The target is an RlpA-like protein double-psi beta-barrel domain-containing protein from Agaricomycetes.

Target sequence: MHLLTTLISLSFAYGMTSASLVGDATFFNPALGACGQVNGDNDLIVALSLDQFGTGSNCGRSIVANFQGASVVATVVDKCVGCASSDIDLSPAAFSQLASTDLGRIHGVSWDFI

Starting minibinder: MKIEFERVGTIPLSGHGVTIPFPAIYLIVDGVRYPIIAARIEPVGDNIYLRASAKVGDEYLMIEIEVPKDASAEEIYEKLKKEAREVLRAR

Predicted starting complex, target first:
């Protein structure tokens, strides 16, 4: 009984893996989003591609994004109709944790749902 | 139902690291003015996606259209009015 419980716990911990998504990051000035809430520039939020946004099923979920050693956690609040599948469109506050907003668009951002 | 946009003035239209002025600050429904509180713009291939959001009573109205990149202002506003009418009728 105790040995089987331990094996189940270890299998669960190592049995699920997913690759990070990799794409561009841009930024936008938030307001009313497709998830139905209002956000501002200082909130840590993200708009996802139609592929990743779905019908809103991912509304309120968080992602972690990484770029050149920097990272940010952002909440899904909106859809990005013009995004490629793995691109993300961040609030200025979230984008600025990864790079200067003067860049506008950065490439090679890795991210995952958490 | 008569839909117009008050086009004197601008609001920020934002997306993909770009912010530009958008000349539509009120949605007018049968003569009643509702502020447009947000607008979003995104390139989509040869088209542009536009979203204007207005506060109508206690709710938000989200008006979404897609137009060719070379669409005239008249084409854009006519499409926005048509879409606003459809969204209001669905409520």
């Amino acid at each position: 009984m105790h040995l089987l419980t331990t094996l189940i716990s270890l299998s669960f911990a190592y049995g699920m893996t997913s690759a990070s998504l990799v794409g561009d990051a841009t930024f936008f000035n938030p307001a009313l989003g497709a998830c139905g809430q209002v956000n501002g520039d200082n909130d840590l939020i993200v708009a996802l591609s139609l592929d990743q946004f779905g019908t809103g099923s991912n509304c309120g979920r968080s992602i972690v994004a990484n770029f050149q050693g920097a990272s940010v956690v952002a909440t899904v609040v909106d859809k990005c109709v013009g995004c490629a599948s793995s691109d993300i469109d961040l609030s200025p506050a979230a984008f600025s944790q990864l790079a200067s907003t003067d860049l506008g668009r950065i490439h090679g951002v890795s991210w995952d749902f958490i | 139902m008569k839909i117009e946009f008050e086009r004197v003035g601008t609001i920020p239209l934002s997306g993909h690291g770009v912010t530009i002025p958008f000349p539509a600050i009120y949605l007018i429904v049968d003569g009643v003015r509702y502020p447009i509180i947000a607008a979003r713009i995104e390139p989509v291939g040869d088209n542009i996606y536009l979203r204007a959001s207005a506060k109508v009573g206690d709710e938000y109205l989200m008006i979404e259209i897609e137009v060719p990149k070379d669409a005239s202002a008249e084409e854009i506003y006519e499409k926005l009015k048509k879409e606003a009418r459809e969204v209001l009728r669905a409520r």

All the structures and effects we discuss are computed predictions, not measurements, and real binding may differ.

## Variant 1: E64H

We begin on the binder's sixth strand with E64H, which is expected to reduce affinity sharply. The glutamate forms a salt bridge with the target's K79, whereas with histidine the binder cannot be placed reliably. Losing the negative charge is the likely cause. The starting design remains our best so far, the incumbent.

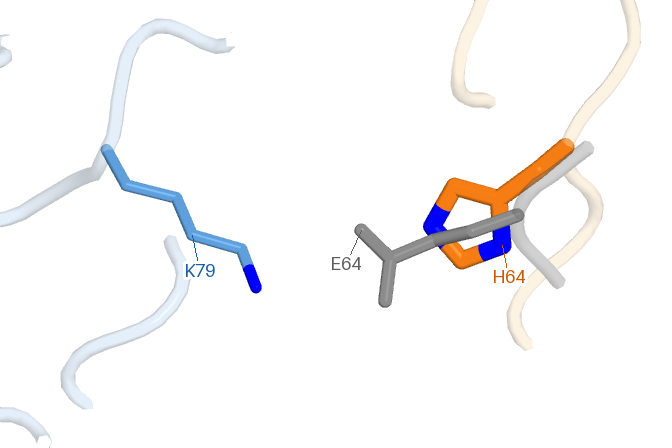
E64H beside the target's K79, with the old side chain gray, the new one orange and the target blue. Each close-up shows one of several predicted models, with close polar atoms joined by dashes; only those that persist from model to model count as bonds in the text.

## Variant 2: G17Q and E64R

Pair G17Q with E64R, and expected affinity falls steeply. The binder's G17, in a loop, hydrogen-bonds backbone to backbone with the target's F27, but the variant has no dependable binding arrangement. Glutamine may strain that loop, and arginine may repel the target's K79; we cannot separate these effects.

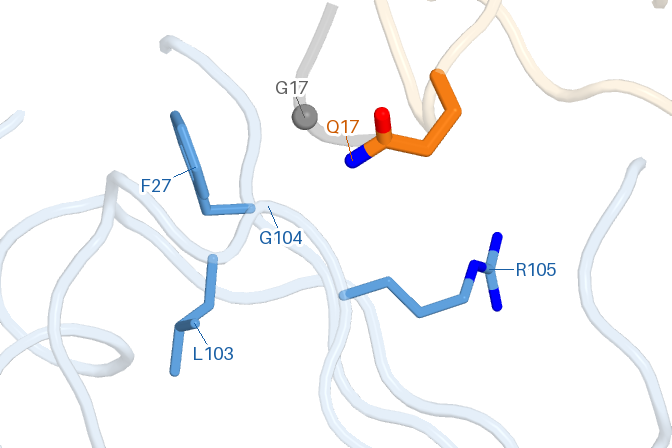
G17Q, with the variant overlaid on the earlier design's pose, near the target's F27, L103, G104 and R105.

## Variant 3: R40Y

On strand four, R40Y is expected to reduce affinity greatly. The arginine lies against the target's F28 and pairs with its D89. Tyrosine leaves the binder's position uncertain, perhaps because a ring can offer packing but cannot replace the positive charge.

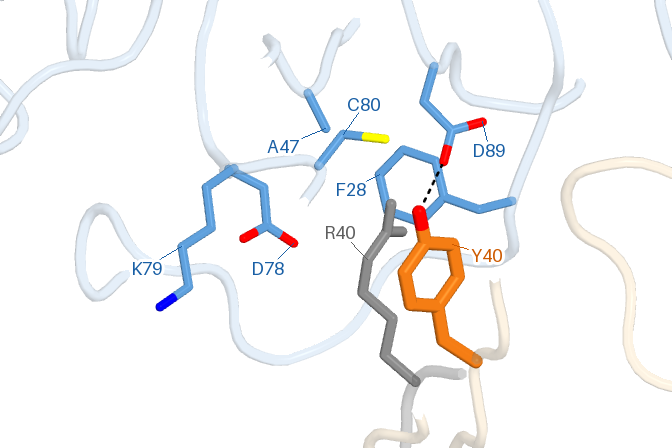
R40Y among target residues including F28, D78 and D89.

## Variant 4: Y49L

Next comes Y49L on strand five, with a large expected reduction in affinity. The tyrosine rests against the target's V81, and with leucine no convincing complex emerges. Leucine is hydrophobic too, so the ring's reach or shape may be what matters.

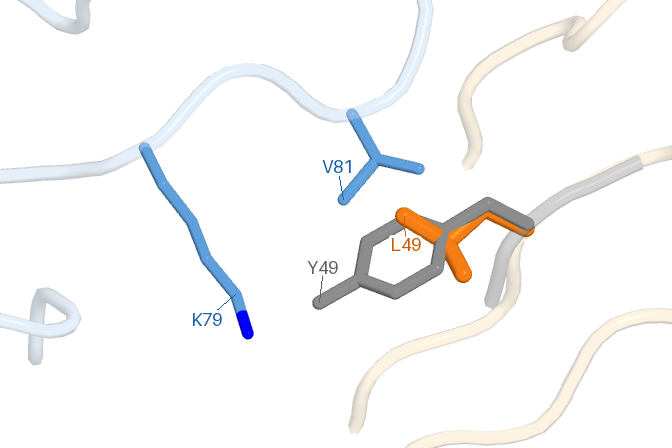
Y49L, with the variant superimposed on the earlier design's pose, beside the target's K79 and V81.

## Variant 5: Y60W

Back on strand six, Y60W is expected to enhance affinity. Like tyrosine, tryptophan sits against the target's L32 and V38, and its broader ring may cover these hydrophobic loop residues better. Elsewhere, the binder's H16 gains a hydrogen bond to the target's D89, while the binder's S14 loses its hydrogen bonding and packing with the target's N29. This variant becomes the incumbent.

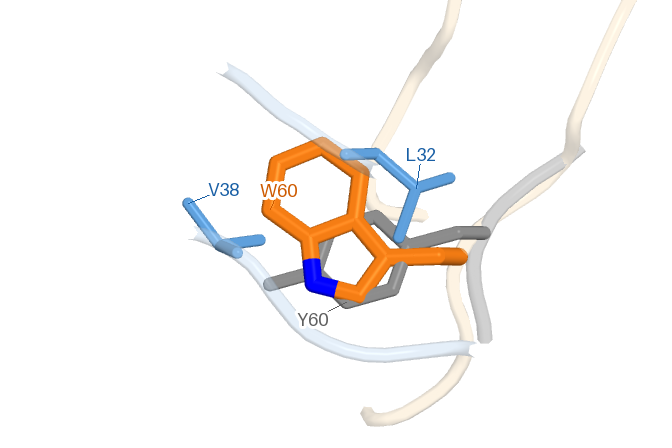
Y60W with the target's L32 and V38.

## Variant 6: E64Y

With W60 carried forward, E64Y is expected to reduce affinity severely. Neutral tyrosine cannot keep the salt bridge to the target's K79, and the binder finds no reliable placement. As with histidine and arginine, the missing negative charge is a plausible explanation.

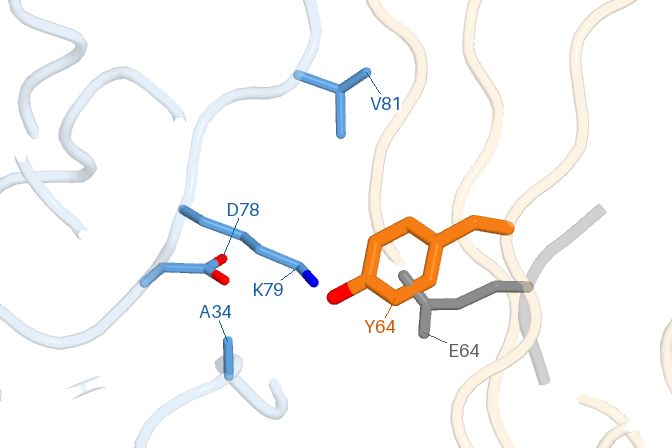
E64Y near the target's A34, D78, K79 and V81.

## Variant 7: E42V and Y49T

Now take E42V with Y49T: expected affinity drops far below the incumbent's. On strand four, the binder's E42 touches the target's C80 and V81 and hydrogen-bonds to the backbone of V81 and G82. The binder's Y49 meets that same valine. The shorter replacements may both fail to reach this loop, though the resulting complex is too uncertain to tell.

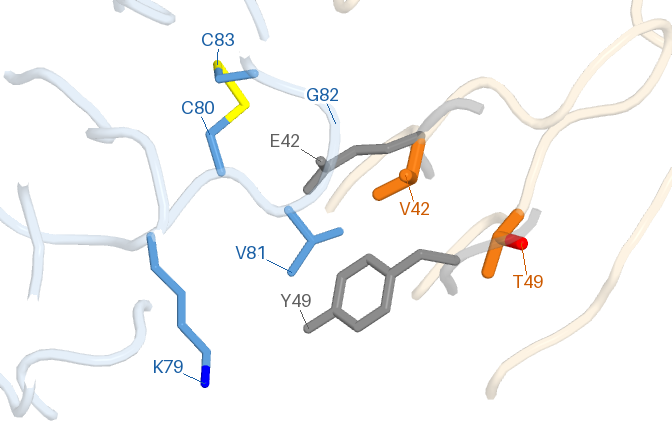
E42V and Y49T alongside the target's K79 through C83.

## Variant 8: E42M and R51F

Together, E42M and R51F are expected to reduce affinity dramatically. Methionine lacks the carboxylate that accepts the target's backbone hydrogen bonds, and phenylalanine, on strand five, cannot reproduce arginine's salt bridge to the target's D78. Either loss could explain why no trustworthy arrangement appears.

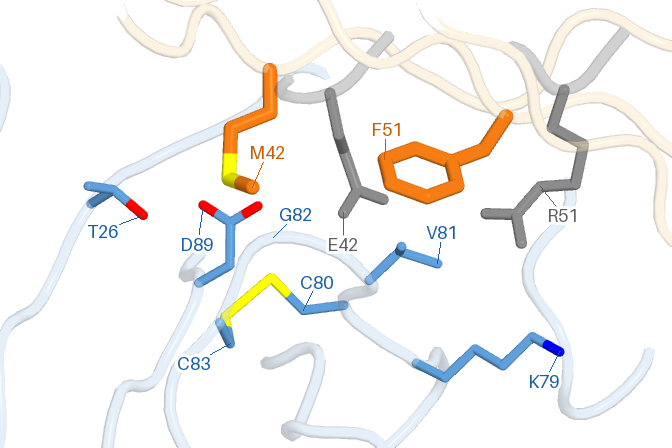
E42M and R51F with target residues including C80, V81, G82 and D89.

## Variant 9: V29L and A90S

Combining V29L on strand two with A90S in the helix is expected to enhance affinity. Neither position touches the target consistently, before or after, so the contacts don't explain the gain. Both swaps join W60 in the new incumbent.

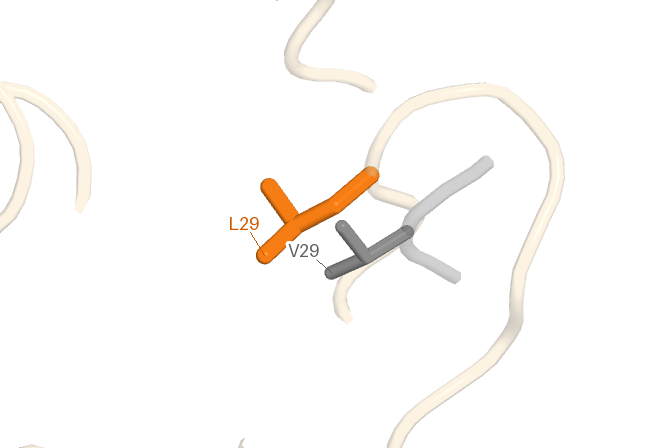
V29L, with no target residue near enough to draw.

## Variant 10: R51N

For R51N, we expect a major reduction in affinity. In the incumbent, this arginine pairs with the target's D78 and hydrogen-bonds to the backbone of its L32. Asparagine only grazes that leucine. Both length and positive charge probably matter here, which also fits the earlier variant containing R51F.

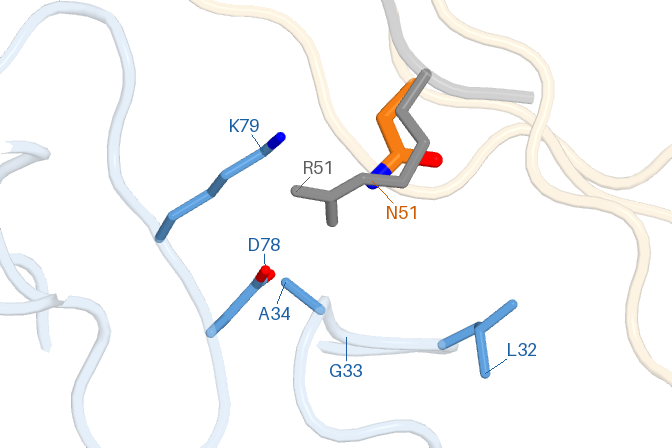
R51N near target residues including L32, G33 and D78.

## Variant 11: E42Q and W60P

E42Q plus W60P is expected to reduce affinity markedly. Glutamine keeps the hydrogen bonds to the target's V81 and G82 backbone, but its packing shifts from C80 and V81 to G82. Proline still meets the target's L32, loses V38, and may distort its own strand. The binder's R40 also loses a salt bridge that it makes to the target's D78 in the incumbent. Neither swap can take sole blame.

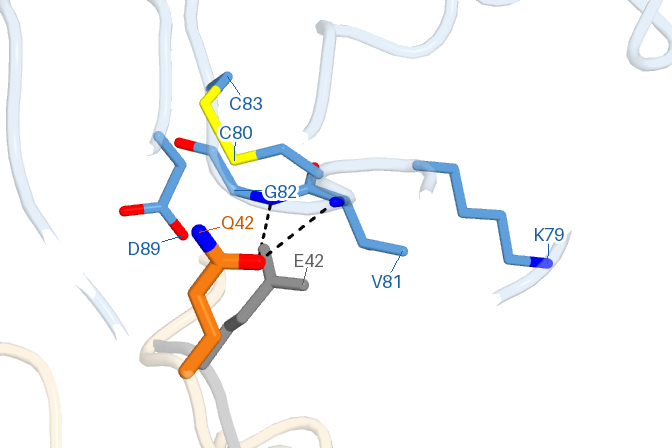
E42Q beside the target's K79 through C83 and D89.

## Variant 12: H16K and R40M

Swap in H16K and R40M, and expected affinity is greatly reduced. In the binder's loop, histidine's hydrogen bond to the target's D89 becomes a lysine salt bridge, and the lysine touches the target's T26. Methionine preserves contact with the target's F28 but gives up the salt bridges to D78 and D89.

Meanwhile, the binder's E42 stops packing against the target's V81 and sits near the like-charged D89, although the binder's M62 gains contact with the target's G33. Lysine at 16 apparently cannot make up for the charge removed at 40.

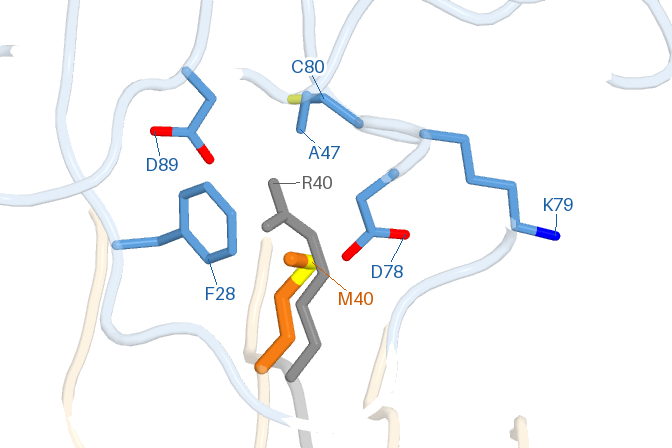
R40M with target residues including F28, D78 and D89.

## Variant 13: L29V and E42Q

Here L29V restores the original valine alongside E42Q, and the pair is expected to reduce affinity. Position 29 still makes no lasting target contact. Glutamine again keeps the backbone hydrogen bonds while shifting its packing to the target's G82, and the binder's R40 again loses the target's D78. The binder's H16 picks up contact with the target's F28.

The repeated pattern suggests that glutamine is an imperfect substitute. The milder loss than in variant 11 hints that proline added harm there, though neither variant isolates a swap.

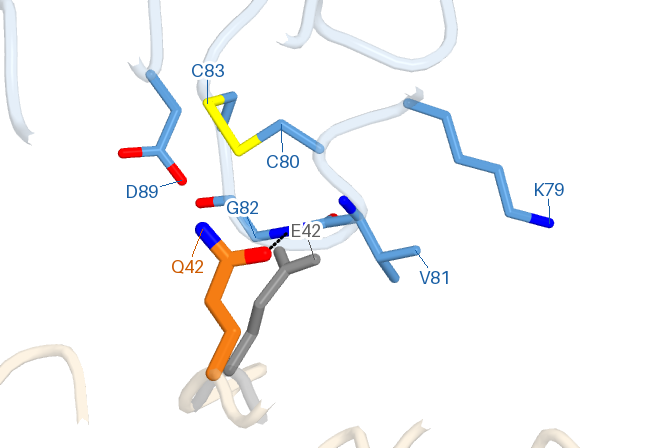
E42Q near target residues including C80, V81 and G82.

## Variant 14: R40Y and W60M

With R40Y and W60M, a steep reduction in affinity is expected. The swaps remove the charge facing the target's D78 and D89 and the ring covering its L32 and V38, leaving no well-defined complex. R40Y was already very damaging alone, so we learn little about methionine.

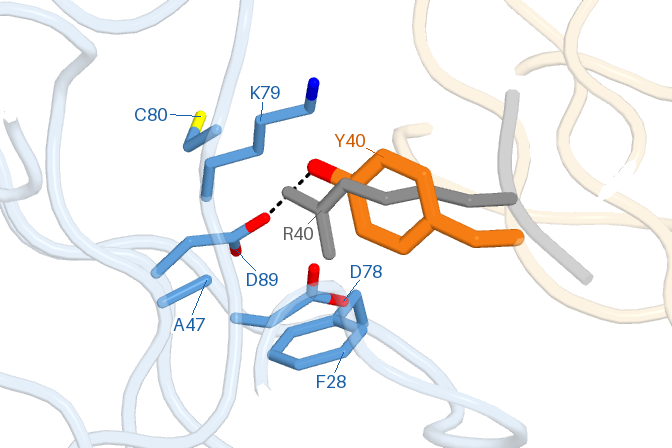
R40Y amid target residues including F28, A47, D78 and D89.

## Variant 15: R7K and P12E

On the first strand, R7K and P12E together are expected to enhance affinity. Neither the old residues nor the new ones stay in contact with the target, so the interface offers no explanation. We carry both forward in the incumbent.

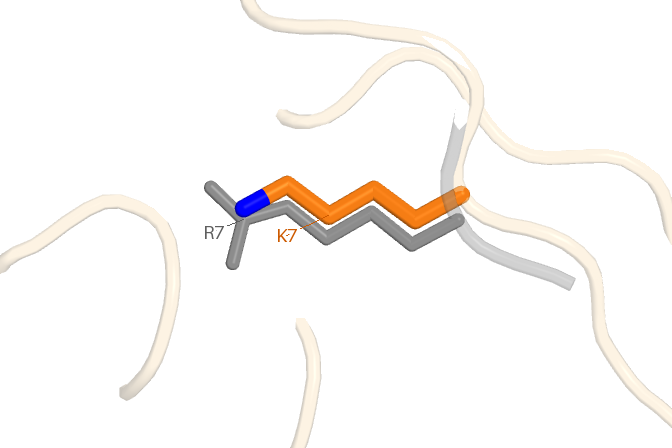
R7K, with no target residue close enough to show.

## Variant 16: H16N

In the binder's loop, H16N is expected to reduce affinity. Histidine lies against the target's D89 and hydrogen-bonds to it, whereas asparagine only brushes it. The smaller side chain probably fits this spot less well, and the incumbent stands.

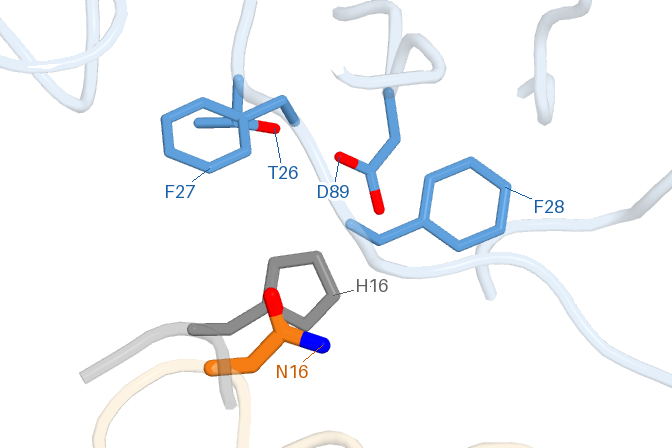
H16N with the target's T26, F27, F28 and D89.

## What this target wants

The best design overall carries R7K, P12E, V29L, Y60W and A90S, which together are expected to enhance affinity greatly over the start.

Final sequence: MKIEFEKVGTIELSGHGVTIPFPAIYLILDGVRYPIIAARIEPVGDNIYLRASAKVGDEWLMIEIEVPKDASAEEIYEKLKKEAREVLRSR

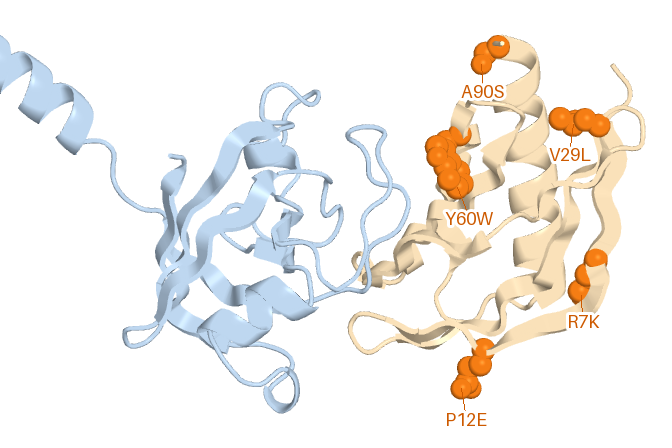
The whole final complex, with the target pale blue, the binder pale orange and side chains that differ from the start as orange spheres.

So what do the predictions favor? First, they favor complementary charges on long side chains: the binder's R40 facing the target's D78 and D89 while resting on F28, the binder's R51 reaching that same D78, and the binder's E64 opposite the target's K79.

They also favor a close fit to the target's loops. For its C80 to G82 stretch, that means glutamate at binder position 42 for backbone hydrogen bonds, with the binder's Y49 and V44 against the target's V81. For the target's L32 and V38, it means a broad aromatic ring at binder position 60, with the binder's S53 and M62 also meeting the leucine; positions 44, 53 and 62 remain untested. At binder position 16, histidine is preferred to asparagine for reaching the target's D89.

Swaps away from the interface can help for reasons the contacts don't reveal. At the interface itself, the predictions argue against neutralizing or reversing those charges, shrinking the aromatic side chains, or, more tentatively, putting proline into the sixth strand.